The target was a zinc ribbon domain-containing protein: MNVNEFVTKFGWKKAVEAINKAPPLDDKVWYFFLCNECGNGGSSQEMITNSLMPDYCACSVCTSEDLNIDNFIFDELKRLVYSWLLIKDYYGLTRAKEHAISPYTAPEIKRALEQAIADVESVGDSK

The starting binder was a nanobody, numbered sequentially along its chain: QWQLVESGGGLVQAGGSLRLSCTASGFTIRDYSLGWYRQTAGNEREWVALINEYGRTRYADSVKGRFTISRDNAKNTVYLQMNSLKPEDTAVYYCTAVLVDGGWADETYWGQGTPVTVSS

The predicted pose of the binder on its target:
């Protein structure tokens, strides 16, 4: 499951929660994970493990073994989440688009809004 | 029925402070982006401040450093602390609550407004 499919299936709130629970950027012990079954995610420190089964990992919330454990997926999801948060700072896509075309908006803000609009629209209507 | 009710407005001397409150009834503010607008006679409403459900804030340049928006979800209330008030801050202040779902504003509520007058 890619990050766009994850956000479409589980919603933006789950994505924000997962990013907020991620391990520190320079952590060399823990990894970012997402659960493809229930939408839980965060630090691999939270996963259920078994000392008798060293490859065993499961979601701490739903016990599913269908996990995505990857630092690449962290960077991709973080980009979507930051775009979502920027859109929220402008009351949603309609207002964000108005600011993006306004002559009073600084050029760097316009570029950030354009990218955020594209990212949020790439997810579509999640429920 | 749903409503937003502002309070705390009034007359204040320049350099003074006021704290505006806006309490929601009929819905919970937890998932809403909250904010304040203001309007002077003969002009369009001017955006003042926003706080989203994650606690992120944004301010208009004209109030940055003087005004602070905050929320208390347990009291179902959003606040605007206004310090170092200037005569130019004189306006009717409106609070708003916007539910953003899937990137689009789904539900929008407006308060009735509370007048603020800053005398020189």
């Amino acid at each position: 499951m890619n990050v766009n499919e994850f956000v479409t299936k589980f919603g933006w709130k789950k994505a924000v929660e997962a990013i907020n629970k991620a391990p520190p950027l320079d952590d060399k012990v823990w990894y970012f994970f997402l659960c493809n079954e229930c939408g839980n995610g965060g630090s691999s420190q939270e996963m259920i493990t078994n000392s008798l089964m060293p490859d065993y990992c499961a979601c701490s919330v739903c016990t599913s073994e269908d996990l995505n454990i990857d630092n690449f997926i962290f960077d991709e999801l973080k980009r979507l989440v930051y775009s979502w948060l920027l859109i929220k700072d402008y009351y949603g896509l309609t207002r964000a688009k108005e600011h993006a075309i306004s002559p009073y908006t600084a050029p760097e803000i316009k570029r950030a809004l354009e990218q955020a609009i594209a990212d949020v629209e790439s997810v579509g209507d999640s429920k | 029925q749903w409503q937003l009710v502002e309070s705390g407005g009034g007359l204040v001397q320049a350099g003074g402070s006021l704290r505006l409150s806006c309490t929601a009834s009929g819905f919970t503010i937890r998932d809403y982006s909250l904010g304040w607008y203001r309007q002077t006679a003969g002009n369009e409403r001017e955006w003042v401040a926003l706080i989203n459900e994650y606690g992120r804030t944004r301010y208009a340049d004209s109030v940055k450093g003087r005004f602070t928006i905050s929320r208390d979800n347990a009291k179902n209330t959003v606040y605007l602390q206004m310090n170092s008030l200037k005569p130019e801050d004189t306006a009717v202040y409106y609070c708003t609550a916007v539910l953003v779902d899937g990137g689009w504003a789904d539900e929008t509520y407006w308060g009735q407004g509370t007048p603020v007058t800053v005398s020189s």

Nothing here was measured experimentally; all structures and binding effects are computational predictions.

The first variant combined L50T+R58Q+D101Y. In the binder's CDR2, L50 lay against target D89 and Y91, while R58 touched target D89 and Y90 and hydrogen-bonded to the D89 backbone. D101, in CDR3, only grazed target S126 and K127. Adding these changes was predicted to make binding far weaker. No reliable pose emerged. Shortening two CDR2 contact residues was a plausible cause, although no change was isolated.

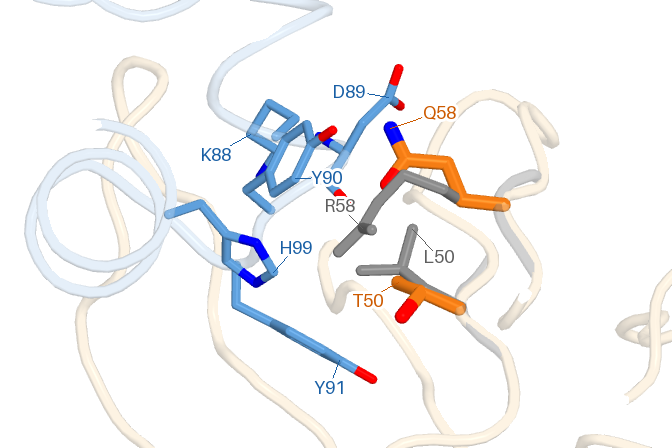
L50T and R58Q overlaid on the earlier pose near target D89, Y90 and Y91, with old side chains gray, new ones orange and target residues blue. The close-ups each come from a single predicted structure, whose polar contacts are dashed; the text follows the consensus of the predictions, so the two can differ.

T108E changed a CDR3 threonine that had no consistent contact with the target. Compared with the starting binder, this variant showed a gain in predicted affinity and became the current lead. E108 formed a salt bridge with target R95, which probably explained the gain. Elsewhere, binder D31 paired with target K13, and binder R30 no longer held its like charge near that lysine.

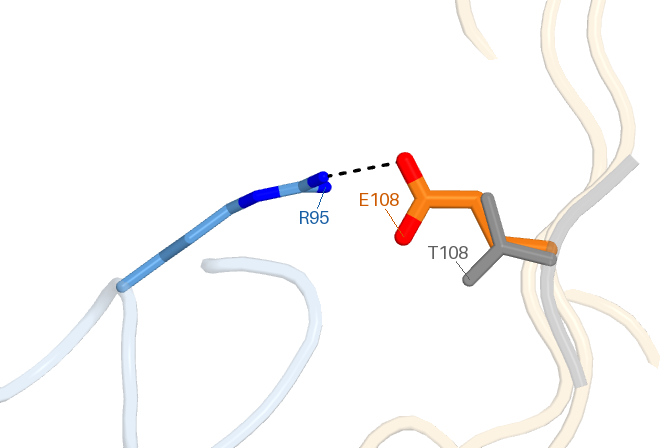
T108E with target R95.

E53D shortened a CDR2 side chain that formed a salt bridge with target K88. The prediction was that this strengthened binding, and the current lead now carried T108E+E53D. D53 kept the salt bridge, while binder S33 gained a hydrogen bond to the K88 backbone and binder N52 settled against K88. The shorter acid may have allowed a closer fit in this background.

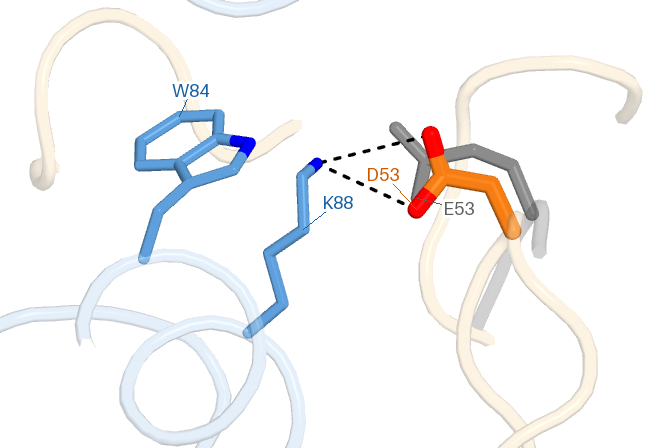
E53D with target W84 and K88.

Y54N+R58Y+A105G altered both CDR2 and CDR3. Binder Y54 rested on target V16, L85 and K88, R58 engaged target D89 and Y90, and A105 brushed target Y91. The computed effect on binding was strongly detrimental. The variant could not be placed with confidence. Losing the aromatic ring at 54 or the arginine at 58 might have been responsible, but their effects could not be separated.

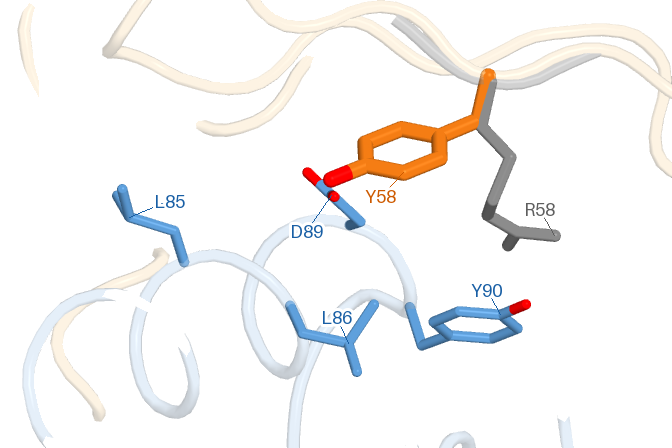
R58Y overlaid on the earlier pose, with target L85, L86, D89 and Y90.

S33A removed the CDR1 hydroxyl that hydrogen-bonded to the backbone of target K88. Adding it to the current lead was predicted to make binding much weaker. A33 made only faint contact with target K88 and Y91, suggesting that the serine's polar tip helped seat the binder there.

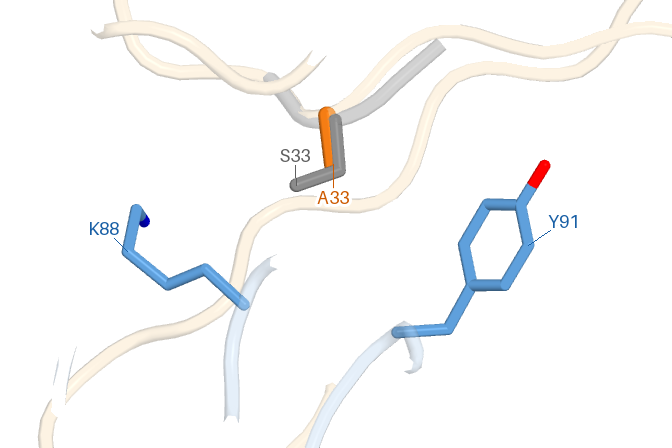
S33A with target K88 and Y91.

G102D put an acid in place of a CDR3 glycine that lightly touched target W12, W84, L93, V120 and S126. Relative to the current lead, the variant showed essentially no change in predicted affinity and was not kept. D102 still only skimmed target W12, L93 and V120, so the side chain apparently had room but no useful partner.

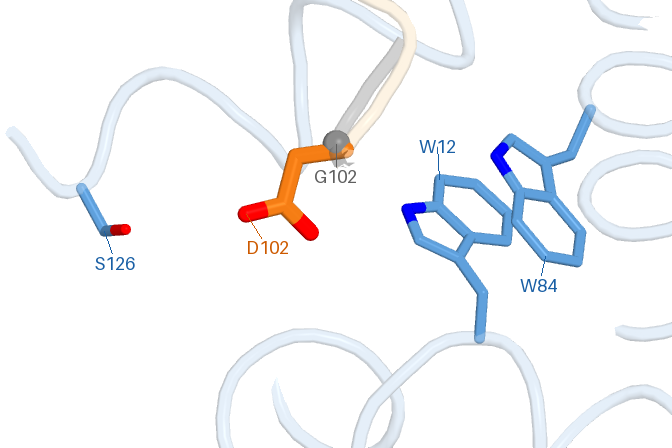
G102D with target W12, W84 and S126.

E108A removed the binder carboxylate paired with target R95. The calculations suggested that this weakened binding. A108 had no lasting target contact, and new hydrogen bonds elsewhere, including one from binder Y37 to R95, did not make up the difference. Together with T108E, this pointed to the value of the salt bridge.

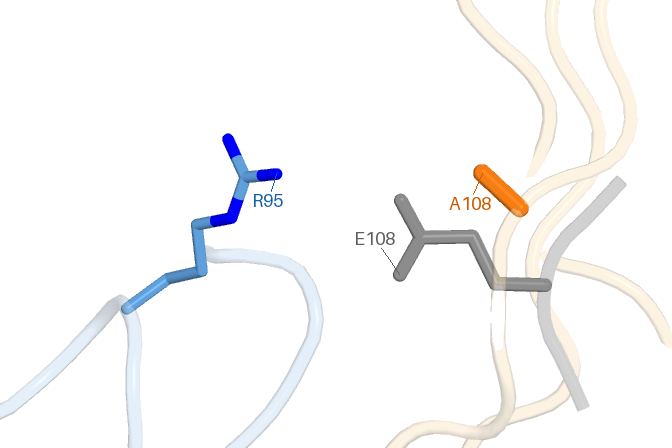
E108A with target R95.

D101R reversed the charge of a CDR3 residue in marginal contact with the target's terminal S126 and K127. Its modelled effect on binding was about neutral, and the current lead stayed. R101 found no steady partner, consistent with a peripheral position where charge mattered little.

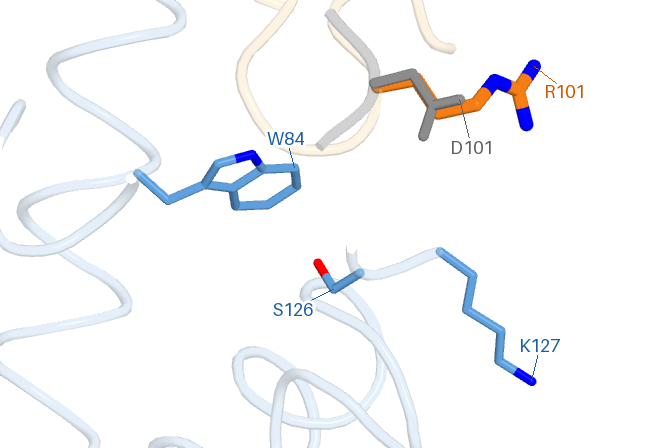
D101R with target W84, S126 and K127.

L50F+D101W+G102Y introduced three aromatic side chains. Binder L50 sat against target D89 and Y91, whereas D101 and G102 made only glancing contacts, including with target S126. Adding the set was expected to make binding far weaker. There was no dependable pose to inspect. Both variants that replaced L50 fared badly, hinting that leucine suited the space, but both also carried other changes.

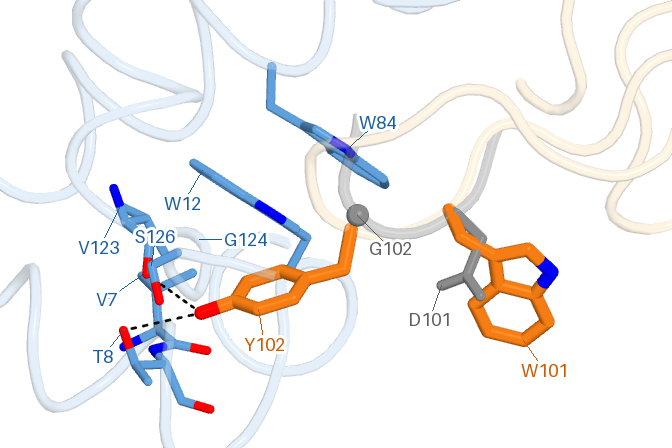
G102Y and D101W near target W12, W84, V123, G124 and S126.

S33L exchanged the serine bonded to the target's K88 backbone for a larger, nonpolar residue. Against the current lead, this binder showed a large loss of predicted affinity. Its position on the target was unresolved. Leucine, like alanine, could not supply the side-chain hydrogen bond, and its bulk may also have crowded the site.

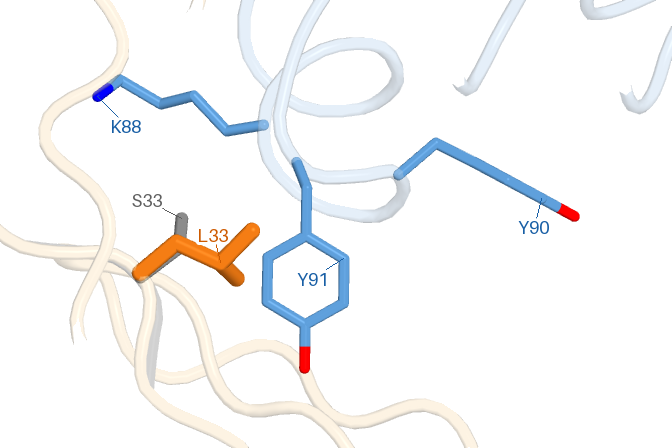
S33L overlaid on the earlier pose, with target K88, Y90 and Y91.

V98W+D101Y+G103Y enlarged three CDR3 residues. V98 contacted target Y91, D101 grazed the target's C-terminus, and G103 shared a backbone-to-backbone hydrogen bond with target L93. The prediction was that the combination greatly weakened binding. W98 still met Y91 and added a hydrogen bond to the target's K88 backbone. Y103 kept the backbone bond and leaned on target L93 and D125, while Y101 had no stable contact. However, the pose shifted: binder Y37 and W47 came off Y91, and binder S33 lost its bond to K88. The added bulk seemed to gain local contacts at the expense of the overall fit.

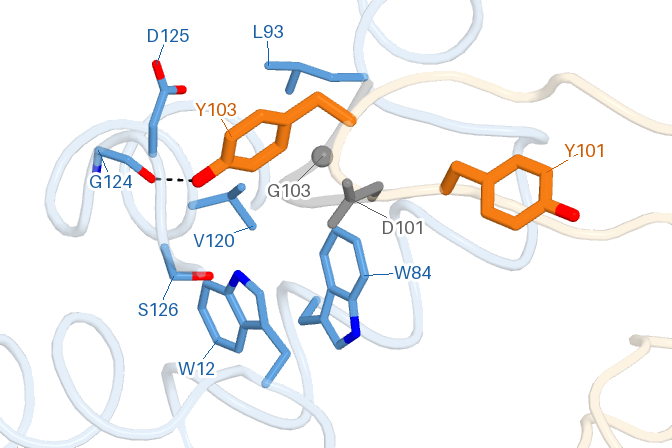
G103Y and D101Y near target L93, D125 and S126.

N52S trimmed a CDR2 asparagine that lay against target K88 and hydrogen-bonded to target D89. The predicted effect on binding was roughly neutral, and the change was not carried forward. S52 scarcely reached D89, while binder T96 gained a hydrogen bond to target Y91. Either the asparagine's contacts were dispensable or the new bond offset their loss.

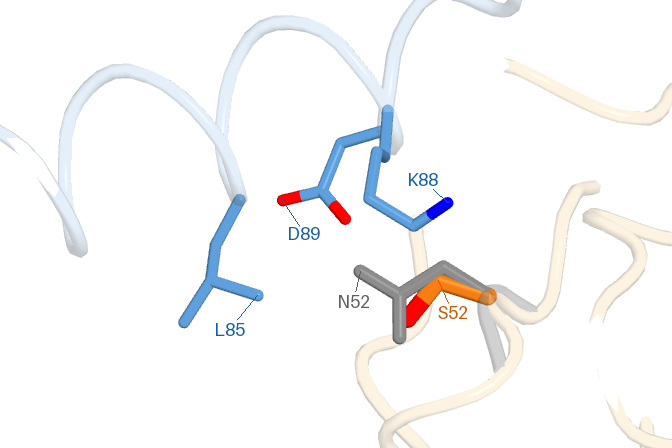
N52S with target L85, K88 and D89.

N52K placed a long, positive side chain at the same position beside target K88 and D89. Adding it was predicted to make binding much weaker. No trustworthy pose was obtained. Since serine had been tolerated, crowding or repulsion from K88 seemed a likelier cause than the loss of asparagine itself.

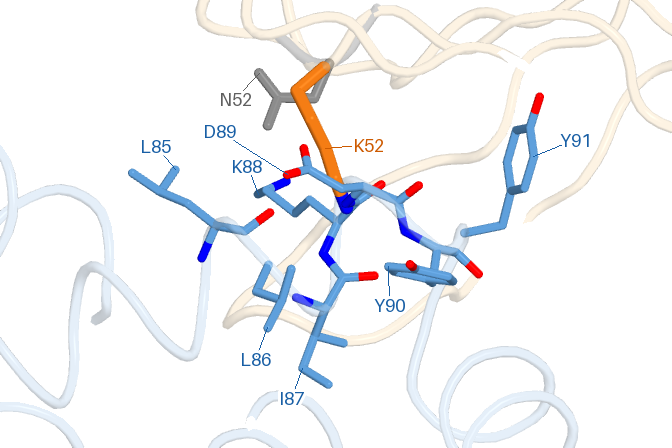
N52K overlaid on the earlier pose, with target L85 through Y91.

G103F added an aromatic ring to the CDR3 glycine whose backbone bonded to that of target L93. Compared with the current lead, the variant showed a steep drop in computed affinity. F103 lay against target G124 and K127 instead, the backbone bond disappeared, and neighboring binder W104 lost its contact with L93. Accommodating the ring probably drew this stretch of the loop away from L93.

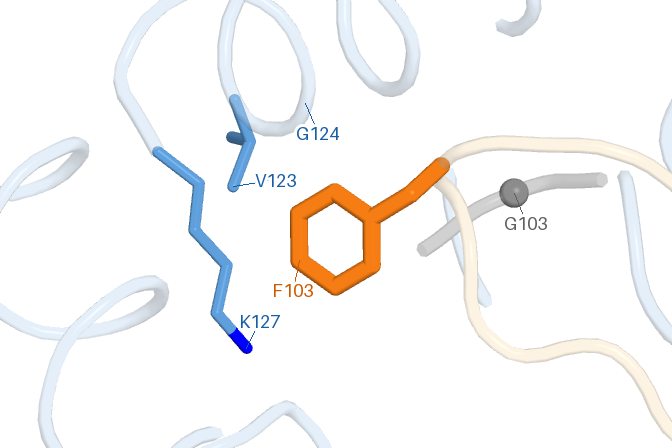
G103F with target V123, G124 and K127, the earlier binder overlaid on the new pose.

G35V introduced a branched side chain at a CDR1 glycine that only just touched target Y91. Modelling indicated that it severely weakened binding. With no reliable pose, contacts could not explain the result, although glycine may have been leaving room for the Y91 ring.

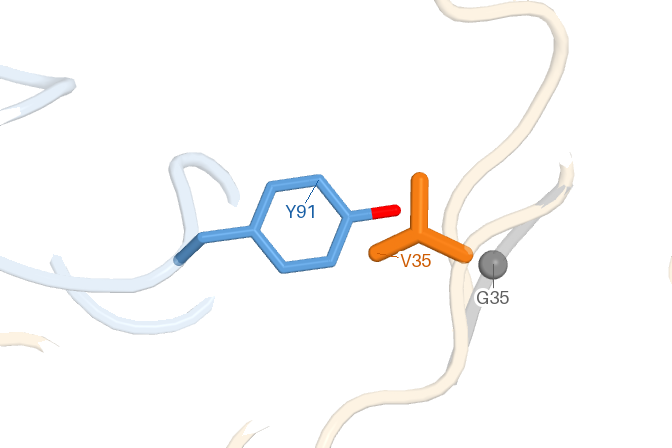
G35V overlaid on the earlier pose, with target Y91.

G35T tried a polar side chain at the same glycine next to target Y91. Its predicted effect on binding was strongly detrimental. Again the binder could not be confidently positioned. Threonine and valine have similar shapes, so their shared result suggested a limit on size regardless of polarity.

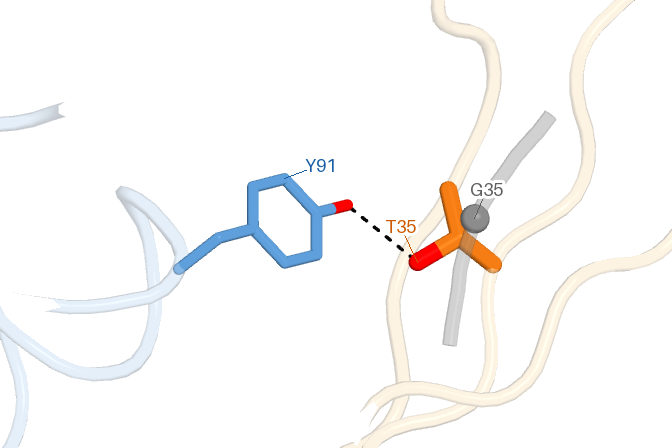
G35T with target Y91.

D53E+G102D+A105I restored glutamate at the binder position paired with target K88 and changed two lightly engaged CDR3 residues. G102 brushed a target patch including W12, W84 and L93, and A105 grazed target Y91. Adding these changes was predicted to make binding tighter, and the variant became the current lead. E53 kept the salt bridge, D102 remained marginal, and I105 had no steady contact. Binder S33 traded its bond to the K88 backbone for another hydrogen bond to that residue and came against Y91, while binder Y37 bonded to target R95. Binder N52 and R56 lost some packing. The contacts did not clearly explain the gain: G102D alone had been neutral and aspartate had earlier been favored at 53, so either I105 or an interplay among the changes may have been responsible.

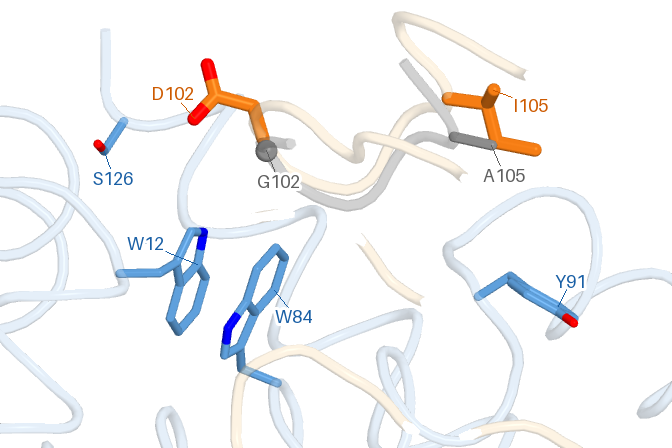
G102D and A105I with target W12, W84, Y91 and S126.

That variant was the best overall and differed from the start by G102D+A105I+T108E. It had a confidently modelled interface and was predicted to bind far better than the starting nanobody.

Its sequence was: QWQLVESGGGLVQAGGSLRLSCTASGFTIRDYSLGWYRQTAGNEREWVALINEYGRTRYADSVKGRFTISRDNAKNTVYLQMNSLKPEDTAVYYCTAVLVDDGWIDEEYWGQGTPVTVSS

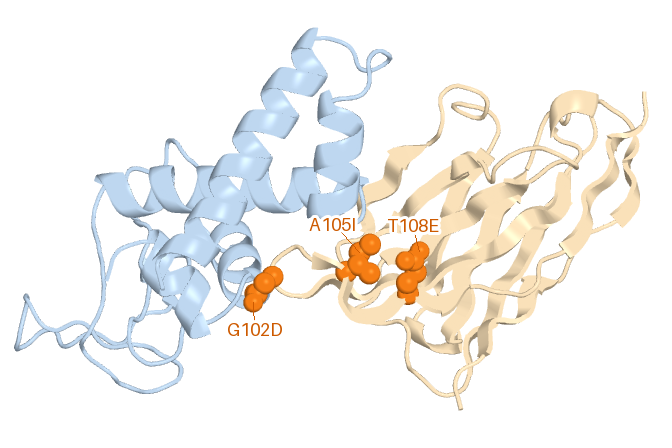
The whole final complex, with the target pale blue, the binder pale orange and the side chains that differ from the start as orange spheres.

Overall, the predictions favored a binder that surrounded target Y91 with aromatic and aliphatic side chains, namely framework Y37 and W47 together with L50 and V98, and kept glycine at 35. Around that core they favored complementary charges: an acid at binder 53 for target K88, with the better length possibly depending on context, and glutamate at 108 for target R95. Binder R56 and R58 engaged target D89, and binder Y54 covered target V16, W84 and L85, though none of the three was tested alone. A small hydroxyl side chain suited binder position 33, asparagine or serine suited 52, and binder G103 and W104 held target L93. Binder positions 101 and 102 tolerated the charge changes tried. The predictions argued against branched residues at 35, nonpolar replacements at 33, lysine at 52 and aromatic rings at 103, and, less certainly, against replacing L50 or R58.